Minibinder edits against signal recognition particle 19 kDa protein

The target was signal recognition particle 19 kDa protein from Methanobacteriaceae.

Target sequence: MNLIIWPTYLDSRKSRSEGRRVPLEYAVESPTASEILRAARKLQLEASMESDRAYPPSWWESSGRVVVEYNGKKSELLPKIARLVRSSRKR

Starting minibinder: GEEEEELEARARRRLKRLYARYMVKVMDKIDEGEFEDEEVRAFEEELREAAKRSVASAFRVLLKFAKKNGVFSKSEMKKAESEFDRIVKALQ

Computed backbone of the complex, before any changes:
Amino acid sequence: MNLIIWPTYLDSRKSRSEGRRVPLEYAVESPTASEILRAARKLQLEASMESDRAYPPSWWESSGRVVVEYNGKKSELLPKIARLVRSSRKR
Amino acid sequence: GEEEEELEARARRRLKRLYARYMVKVMDKIDEGEFEDEEVRAFEEELREAAKRSVASAFRVLLKFAKKNGVFSKSEMKKAESEFDRIVKALQ
């Protein structure tokens, strides 16, 4: 089944009411769809990027999105993606 | 004058915040798979077209979808419609 992951879901600049879906301690400042795609592929998931899509609550920001083939819950996947994106940046 | 421009700017910012908050709730319900794929695709396309015109137009599409599909409780739906109407009147 295909899940949609918006960069906003992982974005530390956003409140939960603005669309963040992970706790701040997992979040990343201004994550990109490319970073999310790479993280999904590190988890060995089939994934693709749709660069021309915008998150409907904040469409003016033009973030792109990632489509991931995953047979579990999005709530379980998002923290794993966030951790990998954070790890890839190595603060 | 300056007072009118500032009041309008505040109203536009408030409209955006209100839209985003309600739209996130709708997106959450869509993510939970509560609606038919065809209906979701139609909503997303209508929303995209409305967004080209204005936040208010996009908000109207959101409210229509939420009302049709019972996304919000009765009281939350009334509140959303009332808040939207009040802000839009202030911008006309």

All structures and effects on binding described here were computed with a model rather than measured.

Mutant 1. The edit was S54G, in the loop between the binder's second and third helices, where the serine had no steady contact with the target. The mutant was a better predicted binder and became the current lead. G54 only grazed target W59, but binder Y19 gained packing against target W60. Glycine allows backbone angles that other residues resist, so it may have let the neighbouring helices settle against these tryptophans.

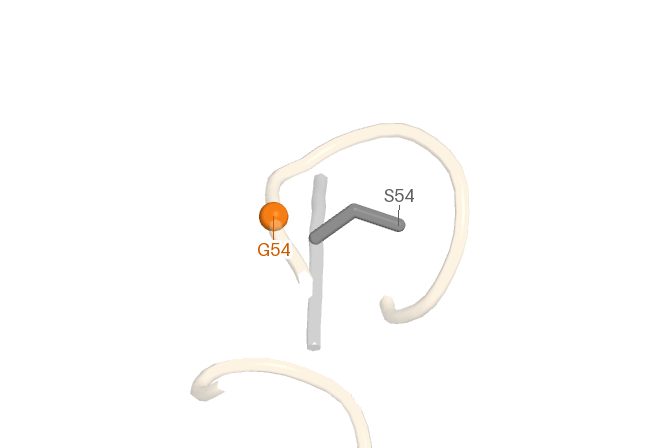
S54G, with no target residue near enough to draw; in the close-ups, old side chains are gray, new ones orange and target residues blue. Each close-up shows one of several predicted models, with close polar atoms joined by dashes; the description keeps to bonds found in a majority of the models.

Mutant 2. M23V and D31I were made together in helix 1. M23 had packed against target P56 and P57, while D31 had hydrogen-bonded to target Y9 and formed salt bridges with target R21 and K74. The pair was predicted to diminish binding severely and was dropped. The model could not place this binder with confidence, leaving no new contacts to read. Lost reach toward the prolines and lost charge pairing were both plausible causes.

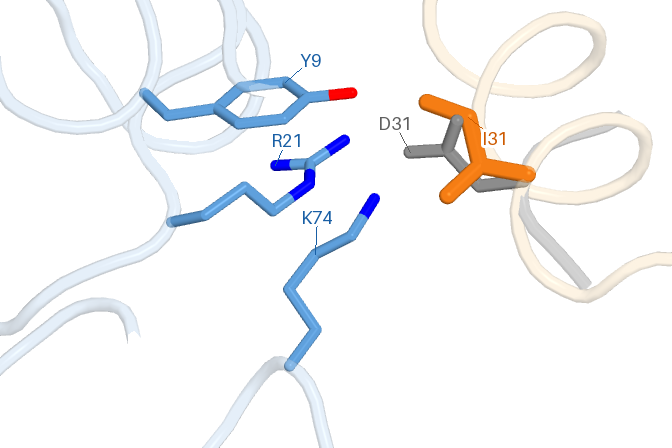
D31I, shown with target Y9, R21 and K74.

Mutant 3. This mutant combined Y19L in helix 1 with L47F in helix 2. Y19 had hydrogen-bonded to the backbone of target P56 and lain against P56, P57, W59 and W60; L47 had touched P56. It was predicted to bind more weakly than the current lead and was not kept. L19 retained only W59, while F47 packed against P56 and W59. Binder A58 lost target W59, binder K16 gained it, and binder E44 paired with target R65. These gains apparently did not replace the tyrosine's ring and hydrogen bond, although L47F could also have been a liability.

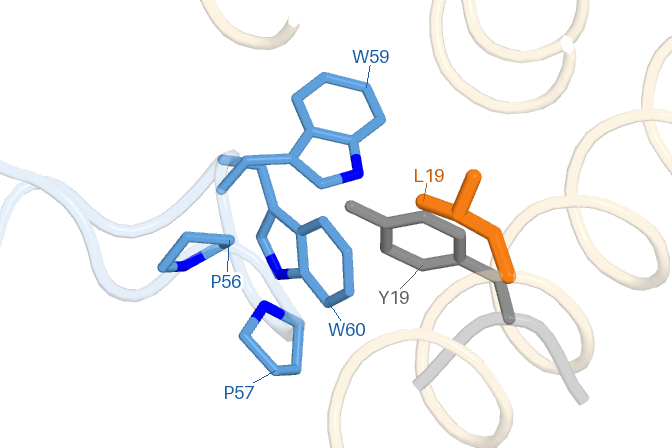
Y19L, shown with target P56, P57, W59 and W60.

Mutant 4. D28N replaced a helix 1 aspartate that had formed a salt bridge with target R21. Predicted binding was essentially unchanged, and the current lead stayed. N28 hydrogen-bonded to the same arginine, and binder L47 lost contact with target P56. A neutral polar group seemed sufficient here, perhaps because binder D31 still offered the arginine a negative charge.

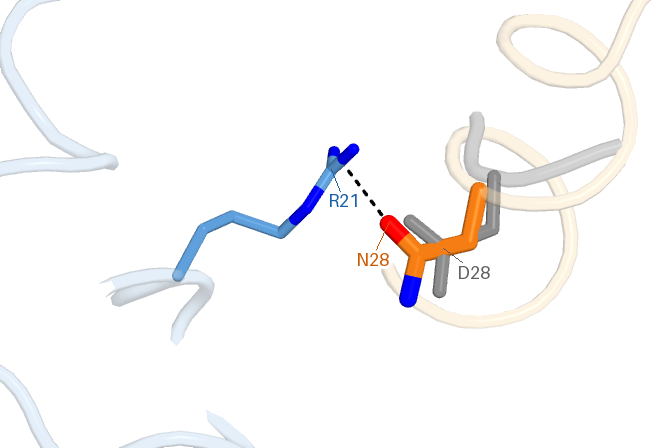
D28N, shown with target R21.

Mutant 5. Y19A was paired with A51E. Y19 had spanned the target's proline and tryptophan patch while hydrogen-bonding to the P56 backbone, and A51, in helix 2, had rested against target W59. The result was a far poorer predicted binder, which was discarded. No reliable bound arrangement emerged. Removing the tyrosine's ring and hydroxyl was a likely cause, but this mutant could not separate that from placing a charge beside W59.

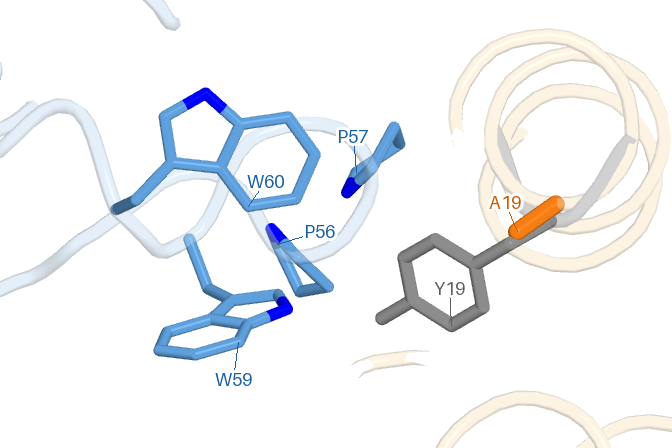
Y19A, shown with target P56, P57, W59 and W60.

Mutant 6. D31E lengthened the acidic side chain that had engaged target Y9, R21 and K74. The mutant was predicted to bind about as tightly as the current lead and was not adopted. E31 kept the salt bridges to R21 and K74 but lacked the hydrogen bond to Y9. Binder M27 gained target Y55 and binder V55 gained target W60, while binder L47 left target P56. Keeping the charge appeared to matter more than the exact length of the side chain.

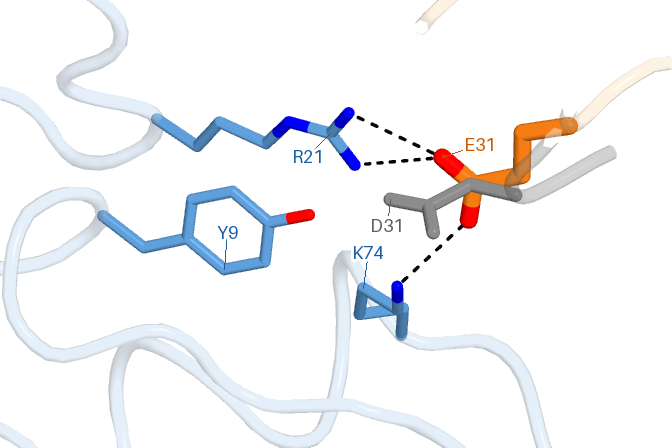
D31E, shown with target Y9, R21 and K74.

Mutant 7. The edits were D31P and E44I. D31 had held target Y9, R21 and K74, whereas E44, in helix 2, had no consistent target partner. Together they were predicted to diminish binding, so neither was retained. P31 made no steady contact, and I44 only brushed target P56. Binder E32 took up a salt bridge with target K74, a hydrogen bond to the I4 backbone and packing against L3. That neighbouring acid may have compensated only partly for D31, and proline could also have distorted helix 1.

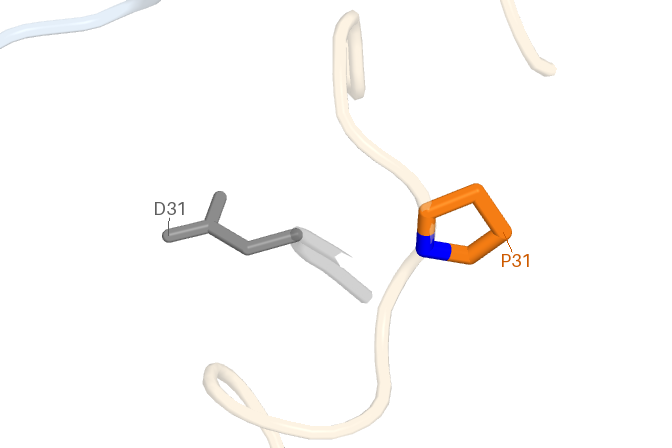
D31P, with the old binder laid onto the new pose and no target residue near enough to draw.

Mutant 8. D28E extended the aspartate that had been paired with target R21. The edit made no appreciable difference to predicted binding and was left behind. E28 kept only a marginal contact with the arginine. Together with D28N, this suggested that the salt bridge at position 28 contributed little.

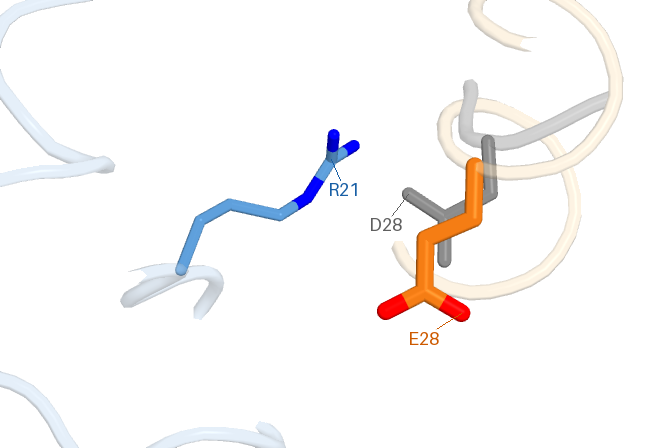
D28E, shown with target R21.

Mutant 9. Y19F removed only the hydroxyl from the tyrosine that had hydrogen-bonded to the target P56 backbone and packed against P56, P57, W59 and W60. This mutant was predicted to bind much more weakly and was rejected. F19 still touched P57 and W59, but the hydrogen bond and the packing on P56 and W60 were gone, as was binder L47's contact with P56. The hydroxyl probably both satisfied a backbone carbonyl and held the ring in position. Its loss was shared by Y19L and Y19A, which fitted that reading.

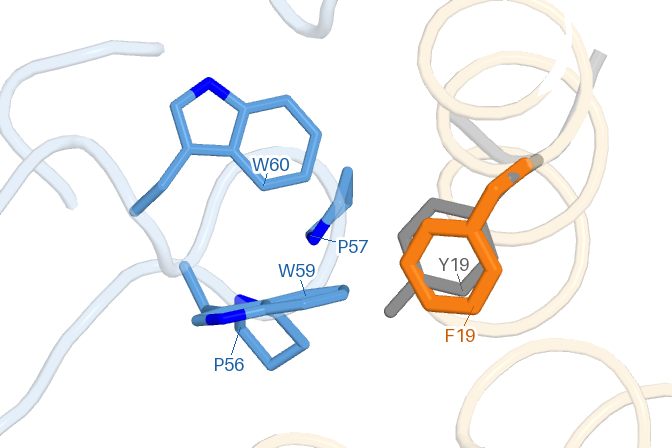
Y19F, shown with target P56, P57, W59 and W60.

Mutant 10. V55A shortened a helix 3 side chain that had packed against target W59. A poorer predicted binder resulted, and valine was kept. A55 scarcely reached W59, and binder Y19 lost its packing on target W60. The valine's branched, nonpolar bulk likely covered part of the tryptophan and helped seat the surrounding interface.

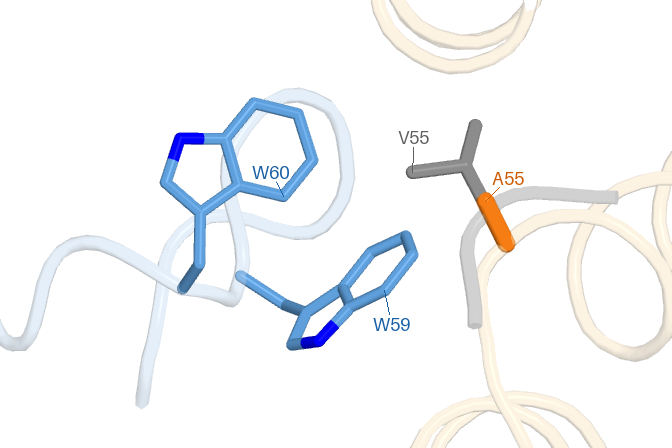
V55A, shown with target W59 and W60.

Mutant 11. A20T changed a helix 1 alanine that had sat against target P57. The edit was predicted to boost binding, and this mutant became the current lead, carrying S54G with it. T20 kept the packing on P57, added packing on target E18 and hydrogen-bonded to the P57 backbone, although binder L47 lost target P56. Threonine offers both a methyl and a hydroxyl, which probably suited a spot where nonpolar surface adjoined an available backbone group.

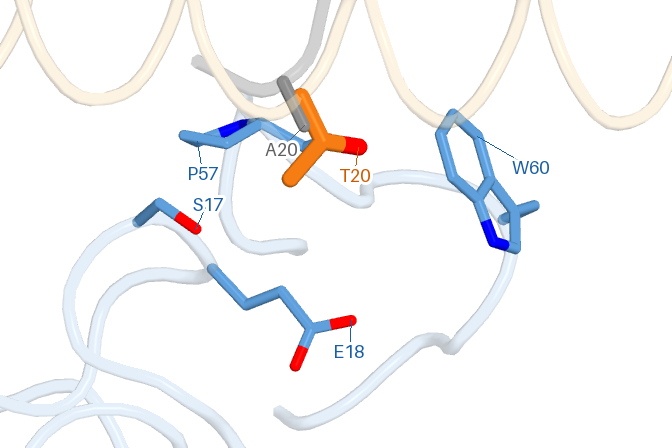
A20T, shown with target S17, E18, P57 and W60.

Mutant 12. Y22E in helix 1 was combined with A51Q in helix 2. Y22 had made no lasting contact with the target, and A51 had touched target W59. The double mutant was predicted to bind more tightly, so it took over as the current lead with both edits. E22 likewise made no steady contact, and Q51 packed against W59. Glutamine might have covered more of the ring, or the added negative charge might have suited the target's basic residues. The contacts did not settle which edit helped.

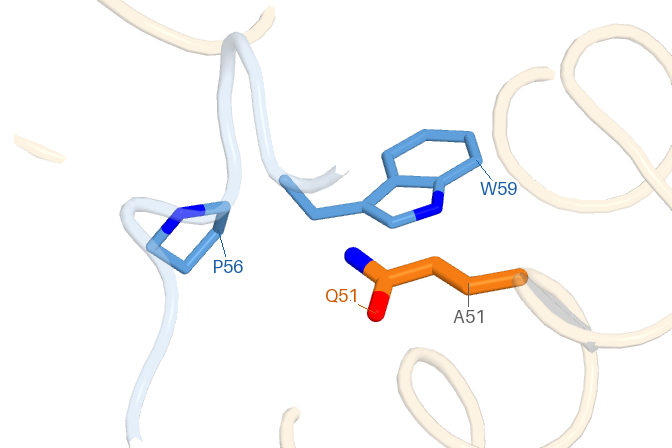
A51Q, shown with target P56 and W59.

Mutant 13. Q51R and G54A were introduced together. Q51 had packed against target W59, and G54 in the binder's loop had just grazed it. This was a poorer predicted binder than the current lead, and both edits were dropped. R51 still lay against W59, while binder A54 had no steady contact. Losing glycine's backbone freedom would fit the result of S54G, but the added positive charge could also have contributed.

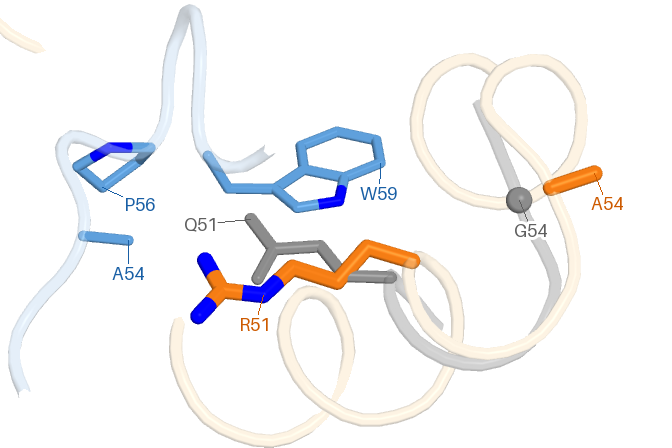
Q51R and G54A, shown with target A54, P56 and W59.

Mutant 14. Q51E put an acid in place of the glutamine lying against target W59. Predicted binding stayed at about the same level, and glutamine was retained. E51 also packed against W59, though binder V55 and A58 lost their contacts with it. Glutamate has nearly the same shape as glutamine and apparently served as well. This tolerance pointed to Y19A as the likelier problem in mutant 5.

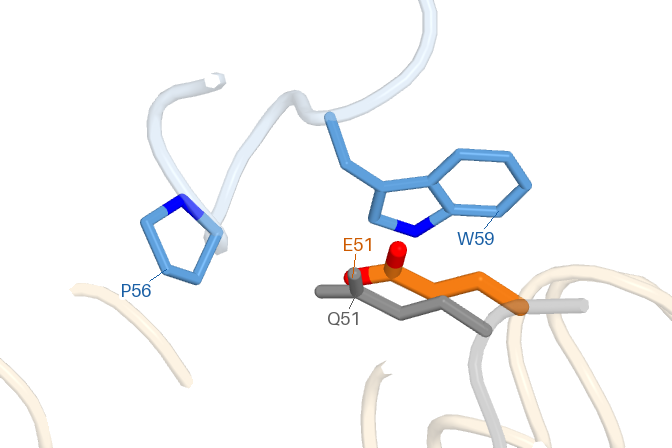
Q51E, shown with target P56 and W59.

Mutant 15. R21E reversed the charge of the binder's own R21, a helix 1 residue that had only skimmed target S17. The mutant was neither a better nor a poorer predicted binder and was not carried forward. E21 packed against S17 without forming a salt bridge. The position probably lay too far toward the rim of the interface for its charge to matter much.

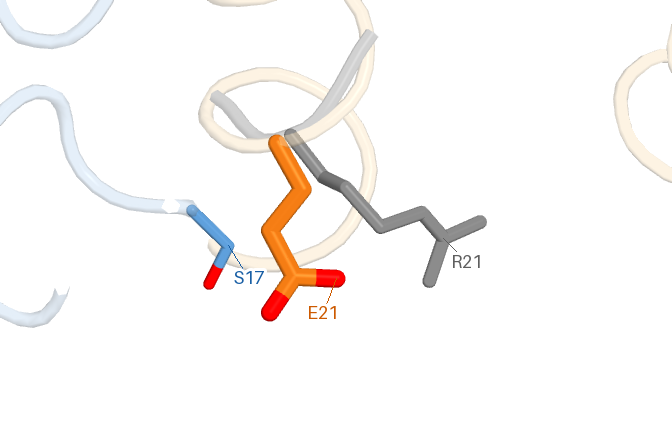
Binder edit R21E, shown with target S17.

Mutant 16. D31E was made on the current lead, in which D31 formed salt bridges with target R21 and K74. Predicted binding held steady, so aspartate remained. E31 preserved those bridges and packed against K74, and binder M27 gained target Y55. As in mutant 6, either acid seemed adequate, perhaps because flexible arginine and lysine side chains can adjust to either length.

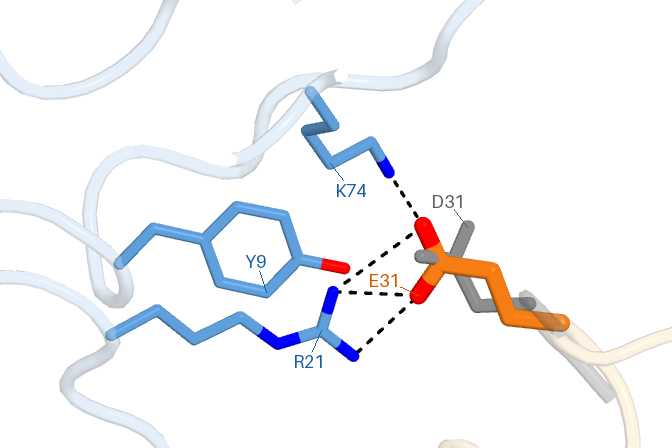
D31E, shown with target Y9, R21 and K74.

Mutant 17. V24T exchanged a methyl for a hydroxyl on the helix 1 valine that had packed against target E18, G19 and P57. The edit was predicted to diminish binding and was not kept. T24 hydrogen-bonded to the backbone of target S17 and packed against S17 and P57, but lost E18 and G19. The new bond apparently did not repay the lost packing and the cost of taking a hydroxyl out of water. Unlike A20T, this edit traded away existing contacts for its hydrogen bond.

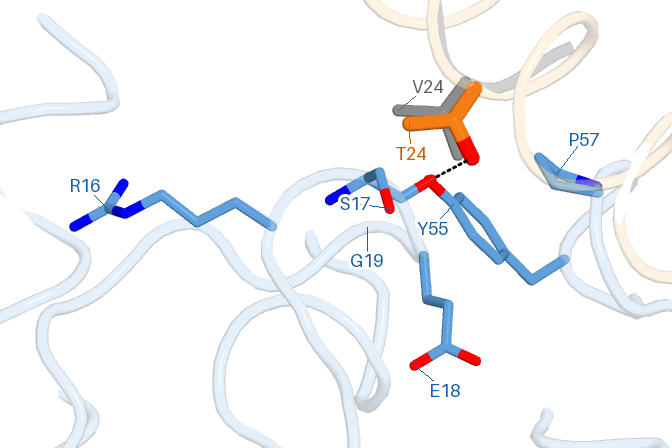
V24T, shown with target R16, S17, E18, G19, Y55 and P57.

Mutant 18. D31R was combined with Q51N. D31 had paired with target R21 and K74, and Q51 had rested on target W59. The mutant was predicted to bind far more weakly, and the current lead stood. R31 hydrogen-bonded to target Y9 but lost the salt bridges and brought a positive charge close to K74. N51 packed against W59 and hydrogen-bonded to it. Charge reversal was the likelier cause, though the shorter side chain at 51 may have added to the loss.

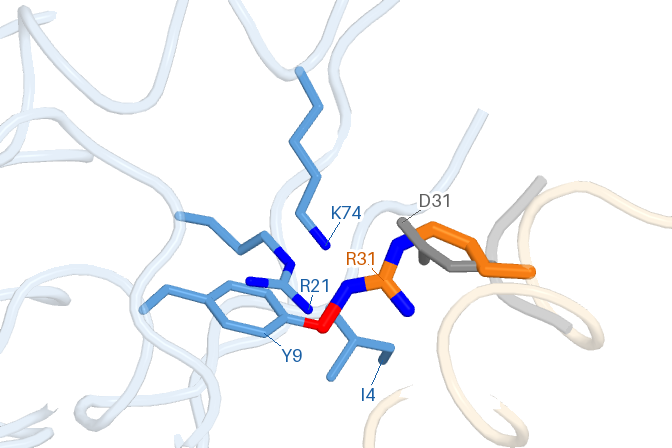
D31R, shown with target I4, Y9, R21 and K74.

Mutant 19. R48K and Q51D were made in helix 2. R48 had sat near the like-charged target R53, and Q51 had packed against target W59. The pair gave a poorer predicted binder and was set aside. K48 had no steady contact, removing the close approach of like charges, and D51 both packed against W59 and hydrogen-bonded to it. The contacts alone did not explain the loss. Since glutamate was tolerated at 51, aspartate's shorter reach or weaker helix preference was a possible cause, but R48K was not tested alone.

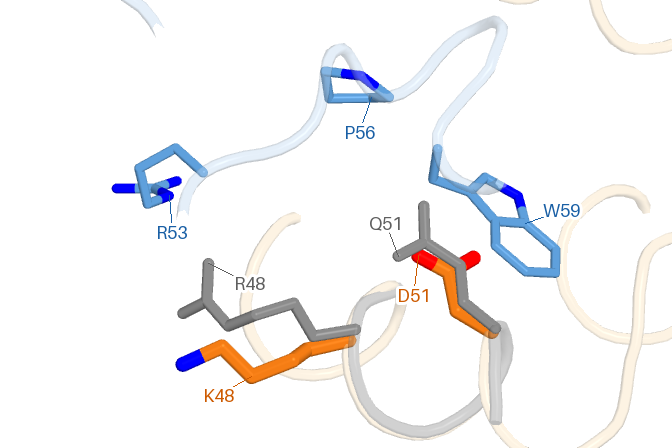
Q51D and R48K, shown with target R53, P56 and W59.

The best design overall was mutant 12, carrying A20T, Y22E, A51Q and S54G. It was a far better predicted binder than the starting design, and its interface was modelled with confidence.

Final sequence: GEEEEELEARARRRLKRLYTREMVKVMDKIDEGEFEDEEVRAFEEELREAQKRGVASAFRVLLKFAKKNGVFSKSEMKKAESEFDRIVKALQ

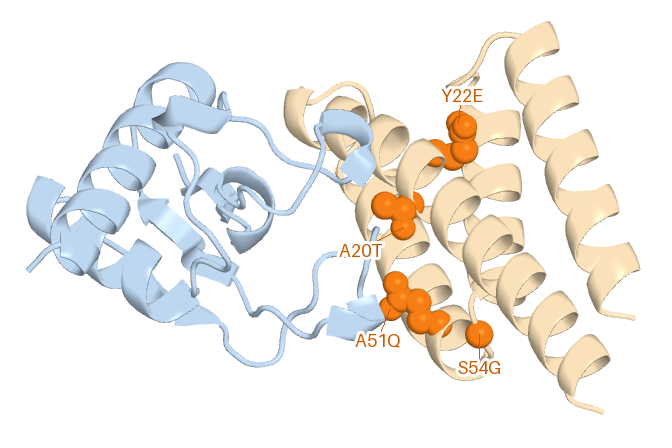
The final complex, with the target pale blue, the binder pale orange and the side chains that differ from the start as orange spheres.

The predictions favored a binder that covered the target's P56, P57, W59 and W60 patch and hydrogen-bonded to its backbone. Tyrosine at binder position 19 and threonine at 20 combined packing with such bonds. Nonpolar M23, V24 and M27 covered the prolines, with V24 also reaching target E18 and G19. Binder Q51, V55 and A58 lay against W59, and K16 against W60. Glycine was preferred in the loop at 54, and glutamine or glutamate served at 51. At 31, either acid suited target R21 and K74, while binder positions 21 and 28 tolerated the substitutions tried.

The predictions argued against removing the Y19 hydroxyl, shrinking V55 or making V24 polar. Designs lacking an acid at 31, or carrying arginine, asparagine or aspartate at 51, were also poorer predicted binders, though each included a second edit. New hydrogen bonds were not enough in themselves: the model favored one that added to existing packing over one that displaced it.